# Substitutions in a nanobody against an archaeal Alba-like protein

The target was a DNA/RNA-binding Alba-like domain-containing protein from Nitrososphaerota.

Target sequence: MSYAMSALIQLTHSGEIIIKARGLSISRAVDVAEIVTKRLGNGAYDIKDIKIDTEKLGTGDEIRSVSTIDIVVAKK

Starting nanobody, numbered sequentially along the chain: QVQLQESGGGLVQPGGSLRLSCAASGTDKLSENAGWYRQAPGKERELVASIFPGGITIYAESVEGRFTISRDNVKNTLYLQMNSLKPEDTAMYYCRDLIRGSWGQGTQVTVSS

Co-folded model of the target and the binder:
């Protein structure tokens, strides 16, 4: 709830925000976007775009891949 | 009691870079939920970027791709790396503890040729 409230306050000032997360935090980022658009925003905001990708972390023998998400939330 | 201190502001040319820092002192540490806001003359204070546990970040569309928020939990320091600065980025930049609601005093960033 506190993440979603913070996002909503920012959204009311900016009109558009991008929520970014990696790996295990992706599920929470999706929750925040859904709460803002479906519960708290009085129907004023939509998810406009979702981009998923892979990011490589580390170097040499310890390169790891991690999933990423960017969620664009904006005024309708 | 949390005292927040921003640093790293200044005058820079368009296309330049600055790195802002925010440190906390006292018996409390900067909360894991923290962010940077800015206020240009004649405008409302607006989100620039915020960071939450697990590395979740939120950016205003106007700075996405150019600014990067990060946090060093060992040093309890919040950073904002600002690249490709534009005149419209000129503002007073504030650090905020999002749990306690505390604000820093602000650091001026001026982007001008």
């Amino acid at each position: 709830m506190s993440y979603a409230m913070s996002a909503l306050i920012q959204l009311t000032h900016s009109g558009e925000i991008i929520i970014k997360a990696r790996g295990l935090s992706i599920s929470r980022a999706v929750d925040v976007a859904e709460i803002v658009t479906k519960r708290l925003g009085n129907g004023a905001y939509d998810i406009k775009d979702i981009k998923i990708d892979t990011e490589k972390l580390g170097t040499g023998d310890e390169i790891r891949s991690v999933s990423t998400i960017d969620i664009v939330v904006a005024k309708k | 009691q949390v005292q927040l201190q921003e640093s790293g502001g200044g005058l820079v040319q368009p296309g330049g870079s600055l790195r802002l820092s925010c440190a906390a002192s006292g018996t409390d540490k900067l909360s894991e939920n923290a962010g940077w806001y800015r206020q240009a003359p004649g405008k409302e204070r607006e989100l620039v970027a915020s960071i939450f546990p697990g590395g979740i970040t939120i950016y205003a569309e106007s700075v996405e791709g150019r600014f990067t928020i990060s946090r060093d939990n060992v040093k309890n320091t919040l950073y904002l790396q600002m690249n490709s600065l534009k005149p419209e980025d000129t503002a007073m930049y504030y650090c905020r503890d999002l749990i306690r609601g505390s604000w820093g005093q602000g650091t001026q960033v001026t982007v001008s040729s």

None of these binders was made or assayed, so every structure and binding effect here is a prediction.

## CDR2 and the target's helices

The first step was Ile56→Glu in the binder's CDR2, where isoleucine lay against target Tyr3, Ser25 and Arg28. Under this variant, the predicted interaction was strongly disfavoured. The complex could not be modelled reliably. Despite the nearby arginine, the site probably needed a nonpolar side chain, since partly burying a carboxylate is costly.

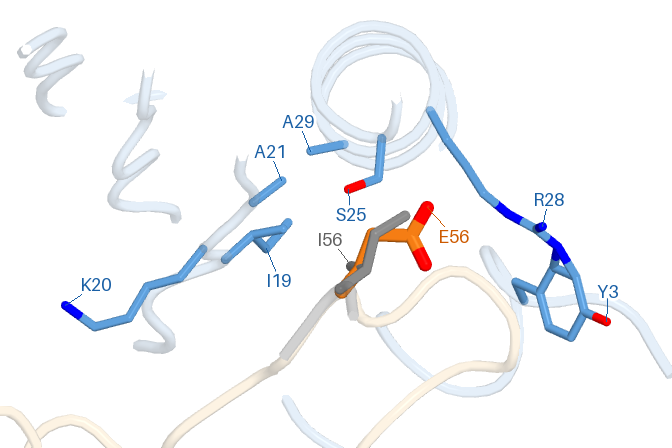
Ile56→Glu near target Tyr3, Ser25 and Arg28, with the old side chain gray, the new one orange and target residues blue. These views use one predicted model apiece and draw its polar contacts as dashes; the discussion ignores those that don't recur across predictions.

The next step combined Ile56→Glu with Asn33→Ser and Tyr59→Trp. Asn33, in CDR1, grazed target Ser2, while Tyr59 paired its backbone with target Ile18 and leaned on Lys20. Predicted binding fell sharply, again without a dependable structure. The glutamate alone could have accounted for that.

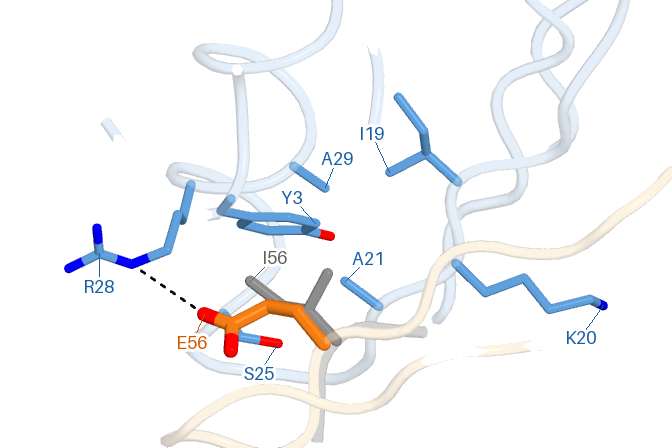
Ile56→Glu with target Tyr3, Ser25, Arg28 and Ala29.

Phe52→Trp enlarged a ring that rested on target Tyr3 and Ser6. The model estimated essentially no change in binding, and the starting design remained the incumbent. The indole also reached target Ala7 and Val32, but binder Ile56 lost touch with Tyr3, so gain and loss may have cancelled.

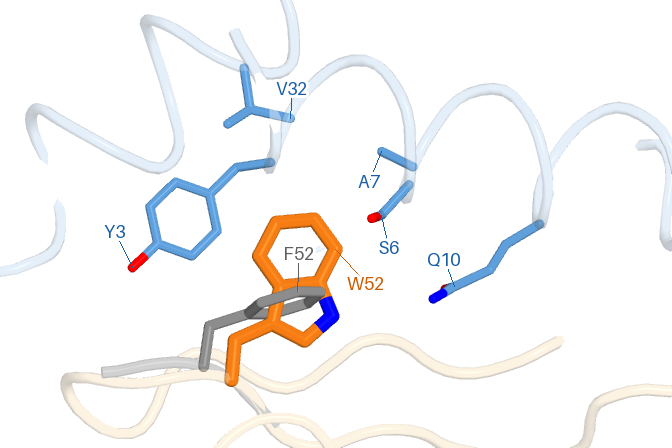
Phe52→Trp with target Tyr3, Ser6, Ala7 and Val32.

Ile58→Phe altered a side chain lodged between helical Ala7 and the strand residues Ile17 and Ile19 of the target. Once phenylalanine was in the sequence, predicted affinity was much lower. The ring kept Ala7 and Ile19 and added Ser6, but lost Ile17. This recess apparently called for a particular shape as well as hydrophobicity.

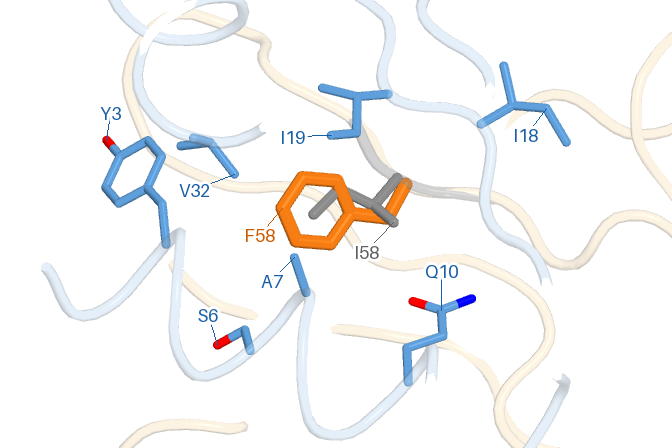
Ile58→Phe with target Ser6, Ala7 and Ile19.

Gly54→Asn, Thr57→Pro and Tyr59→Phe came together. The original residues made backbone hydrogen bonds to target Ser25, Lys20 and Ile18, respectively. When these were introduced, the complex was predicted to be far weaker, and its geometry was uncertain. Proline lacks an amide hydrogen and could have disrupted the backbone pairing, although that substitution was not isolated.

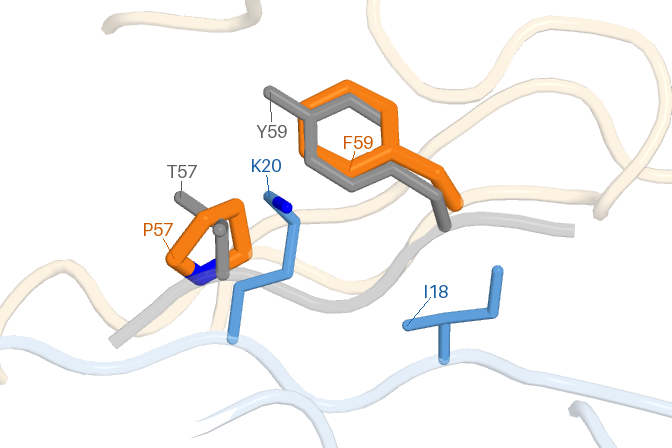
Tyr59→Phe and Thr57→Pro with target Ile18 and Lys20.

Phe52→Gln, Ile56→Phe and Ile58→Thr changed the hydrophobic residues covering target Tyr3, Ala7 and their neighbours. The combination was predicted to disfavour complex formation heavily, and no credible arrangement emerged. Added polarity or crowding might have been responsible.

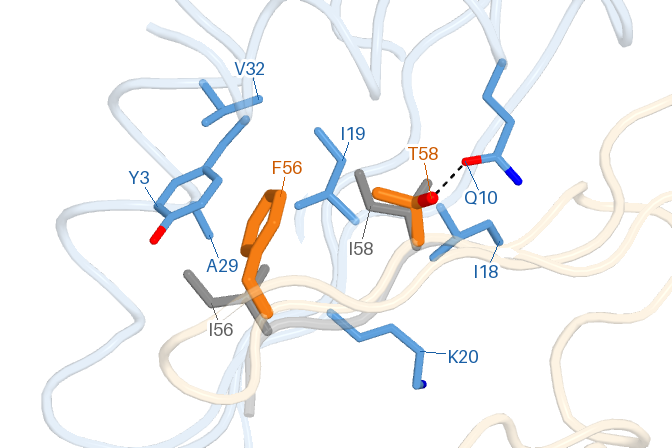
Ile56→Phe and Ile58→Thr with target Tyr3, Ile19, Ala29 and Val32.

## Along the target's strand

Ile58→Leu rearranged the branching of the side chain that met target Ala7, Ile17 and Ile19. Under this variant, the computed interaction was plainly disfavoured, though less than with phenylalanine. Leucine likewise kept Ala7 and Ile19 and lost Ile17, suggesting that isoleucine's shape was what let it span the recess.

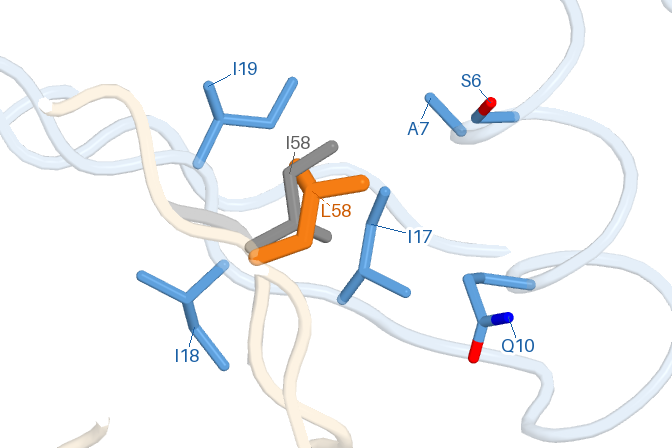
Ile58→Leu with target Ala7, Ile17 and Ile19.

Tyr59→Ile removed the ring lying on target Lys20, at a position whose backbone bonded to Ile18. Predicted binding stayed put, and so did the incumbent. Isoleucine preserved both interactions, which implied that neither the ring nor its hydroxyl was essential.

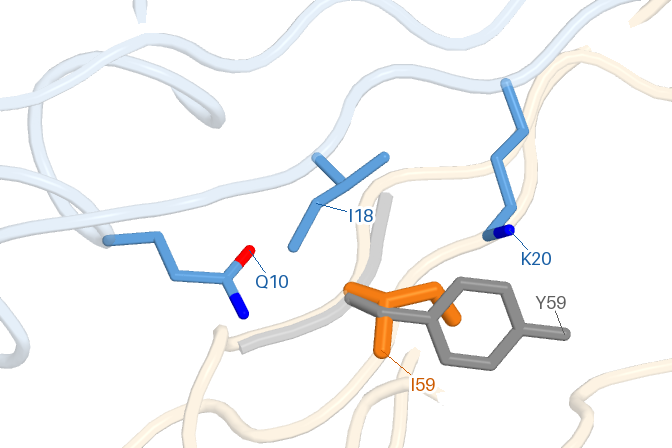
Tyr59→Ile with target Ile18 and Lys20.

Tyr59→Trp, this time alone, put a larger ring at the same site beside target Ile18 and Lys20. The model estimated about the same binding, and the substitution was not kept. Both local interactions survived. Elsewhere, binder Ser50 gained a hydrogen bond to target Gln10, while Ile58 lost contact with target Ile19 and Glu61 lost its backbone bond to target Glu16. Position 59 seemed tolerant, probably because its main chain did much of the work.

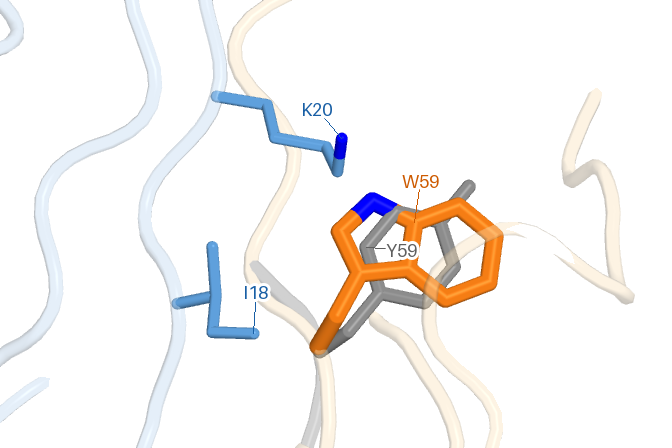
Tyr59→Trp with target Ile18 and Lys20.

## The CDR2 turn and its flanks

Phe52→Leu, Gly54→Arg and Ile58→Phe altered the residues meeting target Tyr3 and Ser6, Ser25, and the Ile17 recess, respectively. Once all were in the sequence, expected affinity was far lower, with no trustworthy model of the complex. Ile58→Phe had been damaging alone, so little could be concluded about its companions.

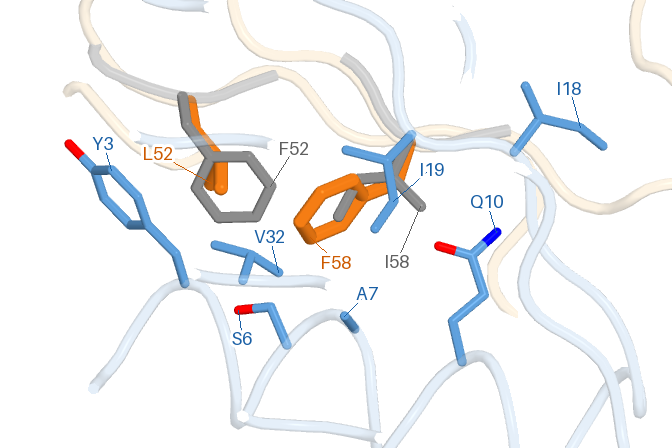
Ile58→Phe and Phe52→Leu with target Tyr3, Ser6, Ala7 and Ile19.

Gly54→Leu, Thr57→Tyr and Tyr59→Trp added bulk where the binder's backbone bonded to target Ser25, Lys20 and Ile18. When these were introduced, the predicted complex was much weaker and could not be placed with confidence. Since Trp59 alone had been tolerated, suspicion fell on position 54, position 57 or both.

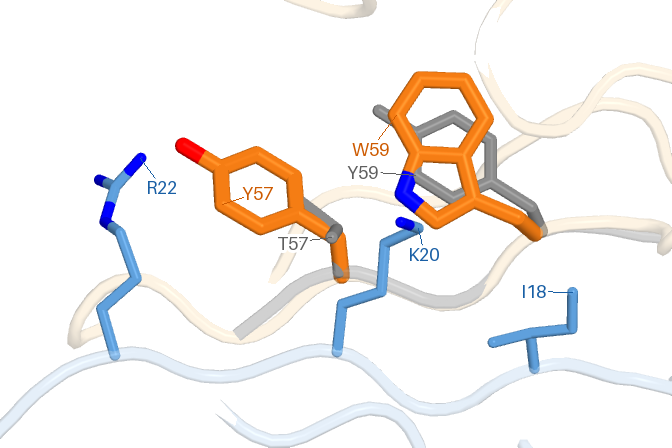
Tyr59→Trp and Thr57→Tyr with target Ile18, Lys20 and Arg22.

Phe52→Pro, Gly54→Asn and Thr57→Ile replaced the ring on target Tyr3 and Ser6 and the residues bonded to Ser25 and Lys20. The set was predicted to work strongly against complex formation, leaving the binding mode unresolved. Glycine permits backbone angles that other residues resist, so losing it may have strained the turn, but Gly54 was never changed alone.

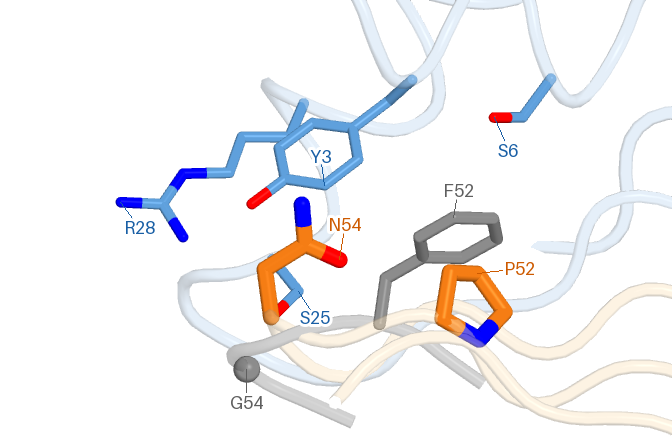
Gly54→Asn and Phe52→Pro with target Tyr3, Ser6, Ser25 and Arg28.

Gly55→Asp added a charged side chain to a residue that only brushed target Lys20. Under this variant, the predicted interaction was favoured, and the design became the incumbent. Aspartate was no more engaged with Lys20 than glycine had been, so the contacts did not explain the gain. An effect on the turn or a longer-range attraction to the lysine was possible.

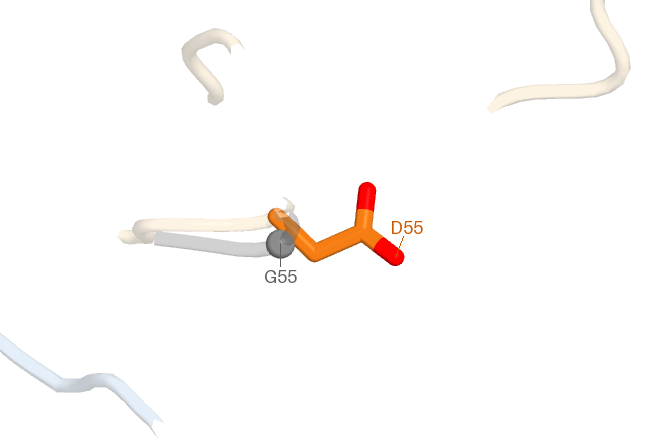
Gly55→Asp, with no target residue close enough to be drawn.

## Around target Tyr3

Phe52→Gly, made with Asp55 in place, removed the ring resting on target Tyr3 and Ser6. Predicted binding rose sharply, and this became the incumbent. The Gly52 backbone now hydrogen-bonded to Tyr3, as did both the backbone and side chain of binder Ser50. Binder Asn33 also settled against Tyr3, while Ile56 lost contact with target Ser25. Removing the ring apparently let the target's tyrosine nestle into the binder and reach polar partners, an opening that tryptophan would not have offered.

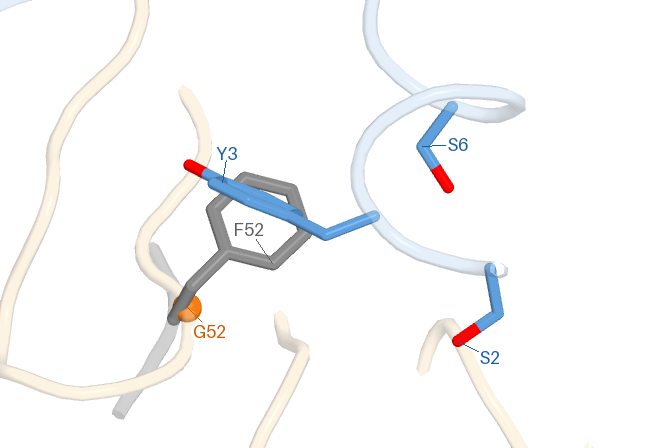
Phe52→Gly with target Ser2, Tyr3 and Ser6.

Asn33→Leu, Ile56→Val and Leu98→Ile followed together. In the incumbent, Asn33 lay against target Tyr3, Ile56 bonded to Tyr3 through its backbone and touched Tyr3, Arg28 and Ala29, and Leu98 in CDR3 skimmed Ser6. The model estimated that the set boosted binding, and all three were carried forward. Each position kept its partners, while binder Ile58 gained a backbone hydrogen bond to Tyr3 and Pro53 lost contact with target Arg28. A snugger, more hydrophobic lining for the tyrosine was a plausible reason, but no single substitution could be credited.

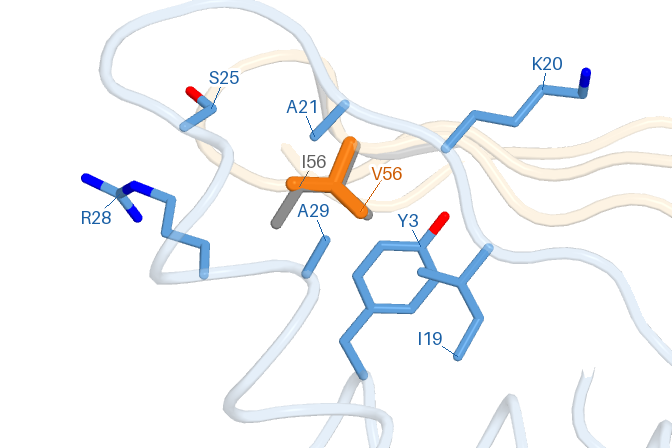
Ile56→Val with target Tyr3, Arg28 and Ala29.

Ser50→Arg replaced the small residue whose backbone and hydroxyl both bonded to target Tyr3. Once arginine was in the sequence, computed affinity was much lower. Arginine lay along Tyr3 and hydrogen-bonded to target Ser6, and binder Gly52 regained a backbone bond to Tyr3. However, position 50 and Ile58 lost their bonds to Tyr3, and framework Leu47 lost its bond to target Gln10. The long side chain probably crowded the tyrosine's niche.

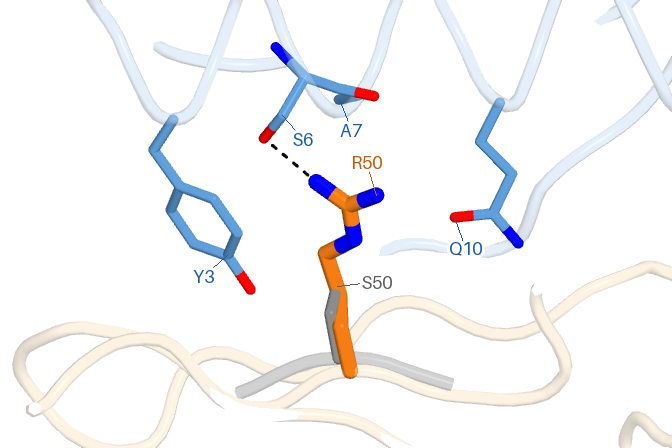
Ser50→Arg with target Tyr3, Ser6 and Gln10.

## The backbone pairing at target Lys20

Thr57→Trp enlarged a residue that paired its backbone with target Lys20. When it was introduced, the complex was predicted to be far weaker. The pairing survived and the indole spread over target Lys20, Ala21 and Arg22, while binder Gly52, Pro53 and Asp55 gained backbone bonds to Tyr3, Arg28 and Arg22, respectively. Yet Gly54 lost its bond to target Ser25, and Val56 lost contact with Ala29. The loop may have shifted unfavourably, although the contacts alone did not explain so large a drop.

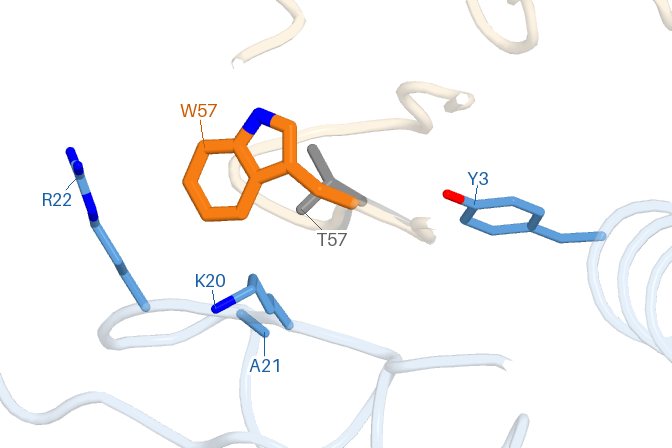
Thr57→Trp with target Lys20, Ala21 and Arg22.

## The interface as a whole

The best design carried Asn33→Leu, Phe52→Gly, Gly55→Asp, Ile56→Val and Leu98→Ile. It was predicted to bind far better than the starting nanobody, with a confidently modelled interface.

Final sequence: QVQLQESGGGLVQPGGSLRLSCAASGTDKLSELAGWYRQAPGKERELVASIGPGDVTIYAESVEGRFTISRDNVKNTLYLQMNSLKPEDTAMYYCRDIIRGSWGQGTQVTVSS

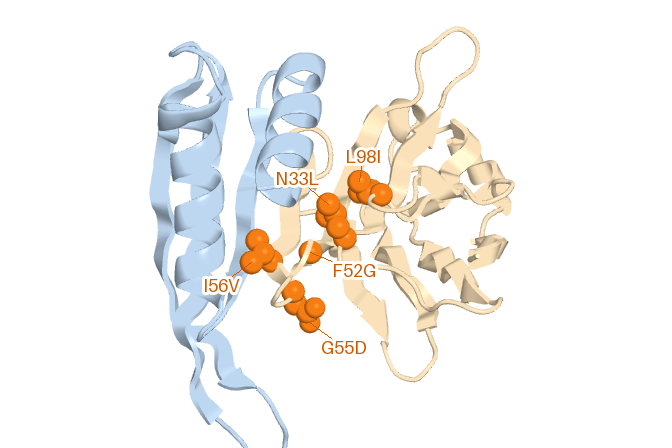
The final complex, with the target pale blue, the binder pale orange and the side chains that differ from the start as orange spheres.

The predictions favoured a binder that made room for target Tyr3. That meant glycine at binder position 52, a small hydrogen-bonding serine at 50 and a compact aliphatic residue at 56, with Leu33 also lying against the ring. Isoleucine was preferred at 58, where it reached target Ile17 and Ile19. Aspartate was favoured at 55, for reasons that remained unclear.

Along the target's strand, the favoured design paired the backbones of binder Thr57, Tyr59 and Glu61 with Lys20, Ile18 and Glu16, and position 59 accepted either aromatic or aliphatic side chains. Framework Leu47 against target Gln10 and the salt bridge from Glu64 to target Lys20 completed the interface, though neither binder residue was varied.

The predictions argued against glutamate at 56, arginine at 50, tryptophan at 57, and leucine or phenylalanine at 58. Gly54 seemed safest left alone, although it was replaced only in combinations. Throughout, the models rewarded fit over bulk.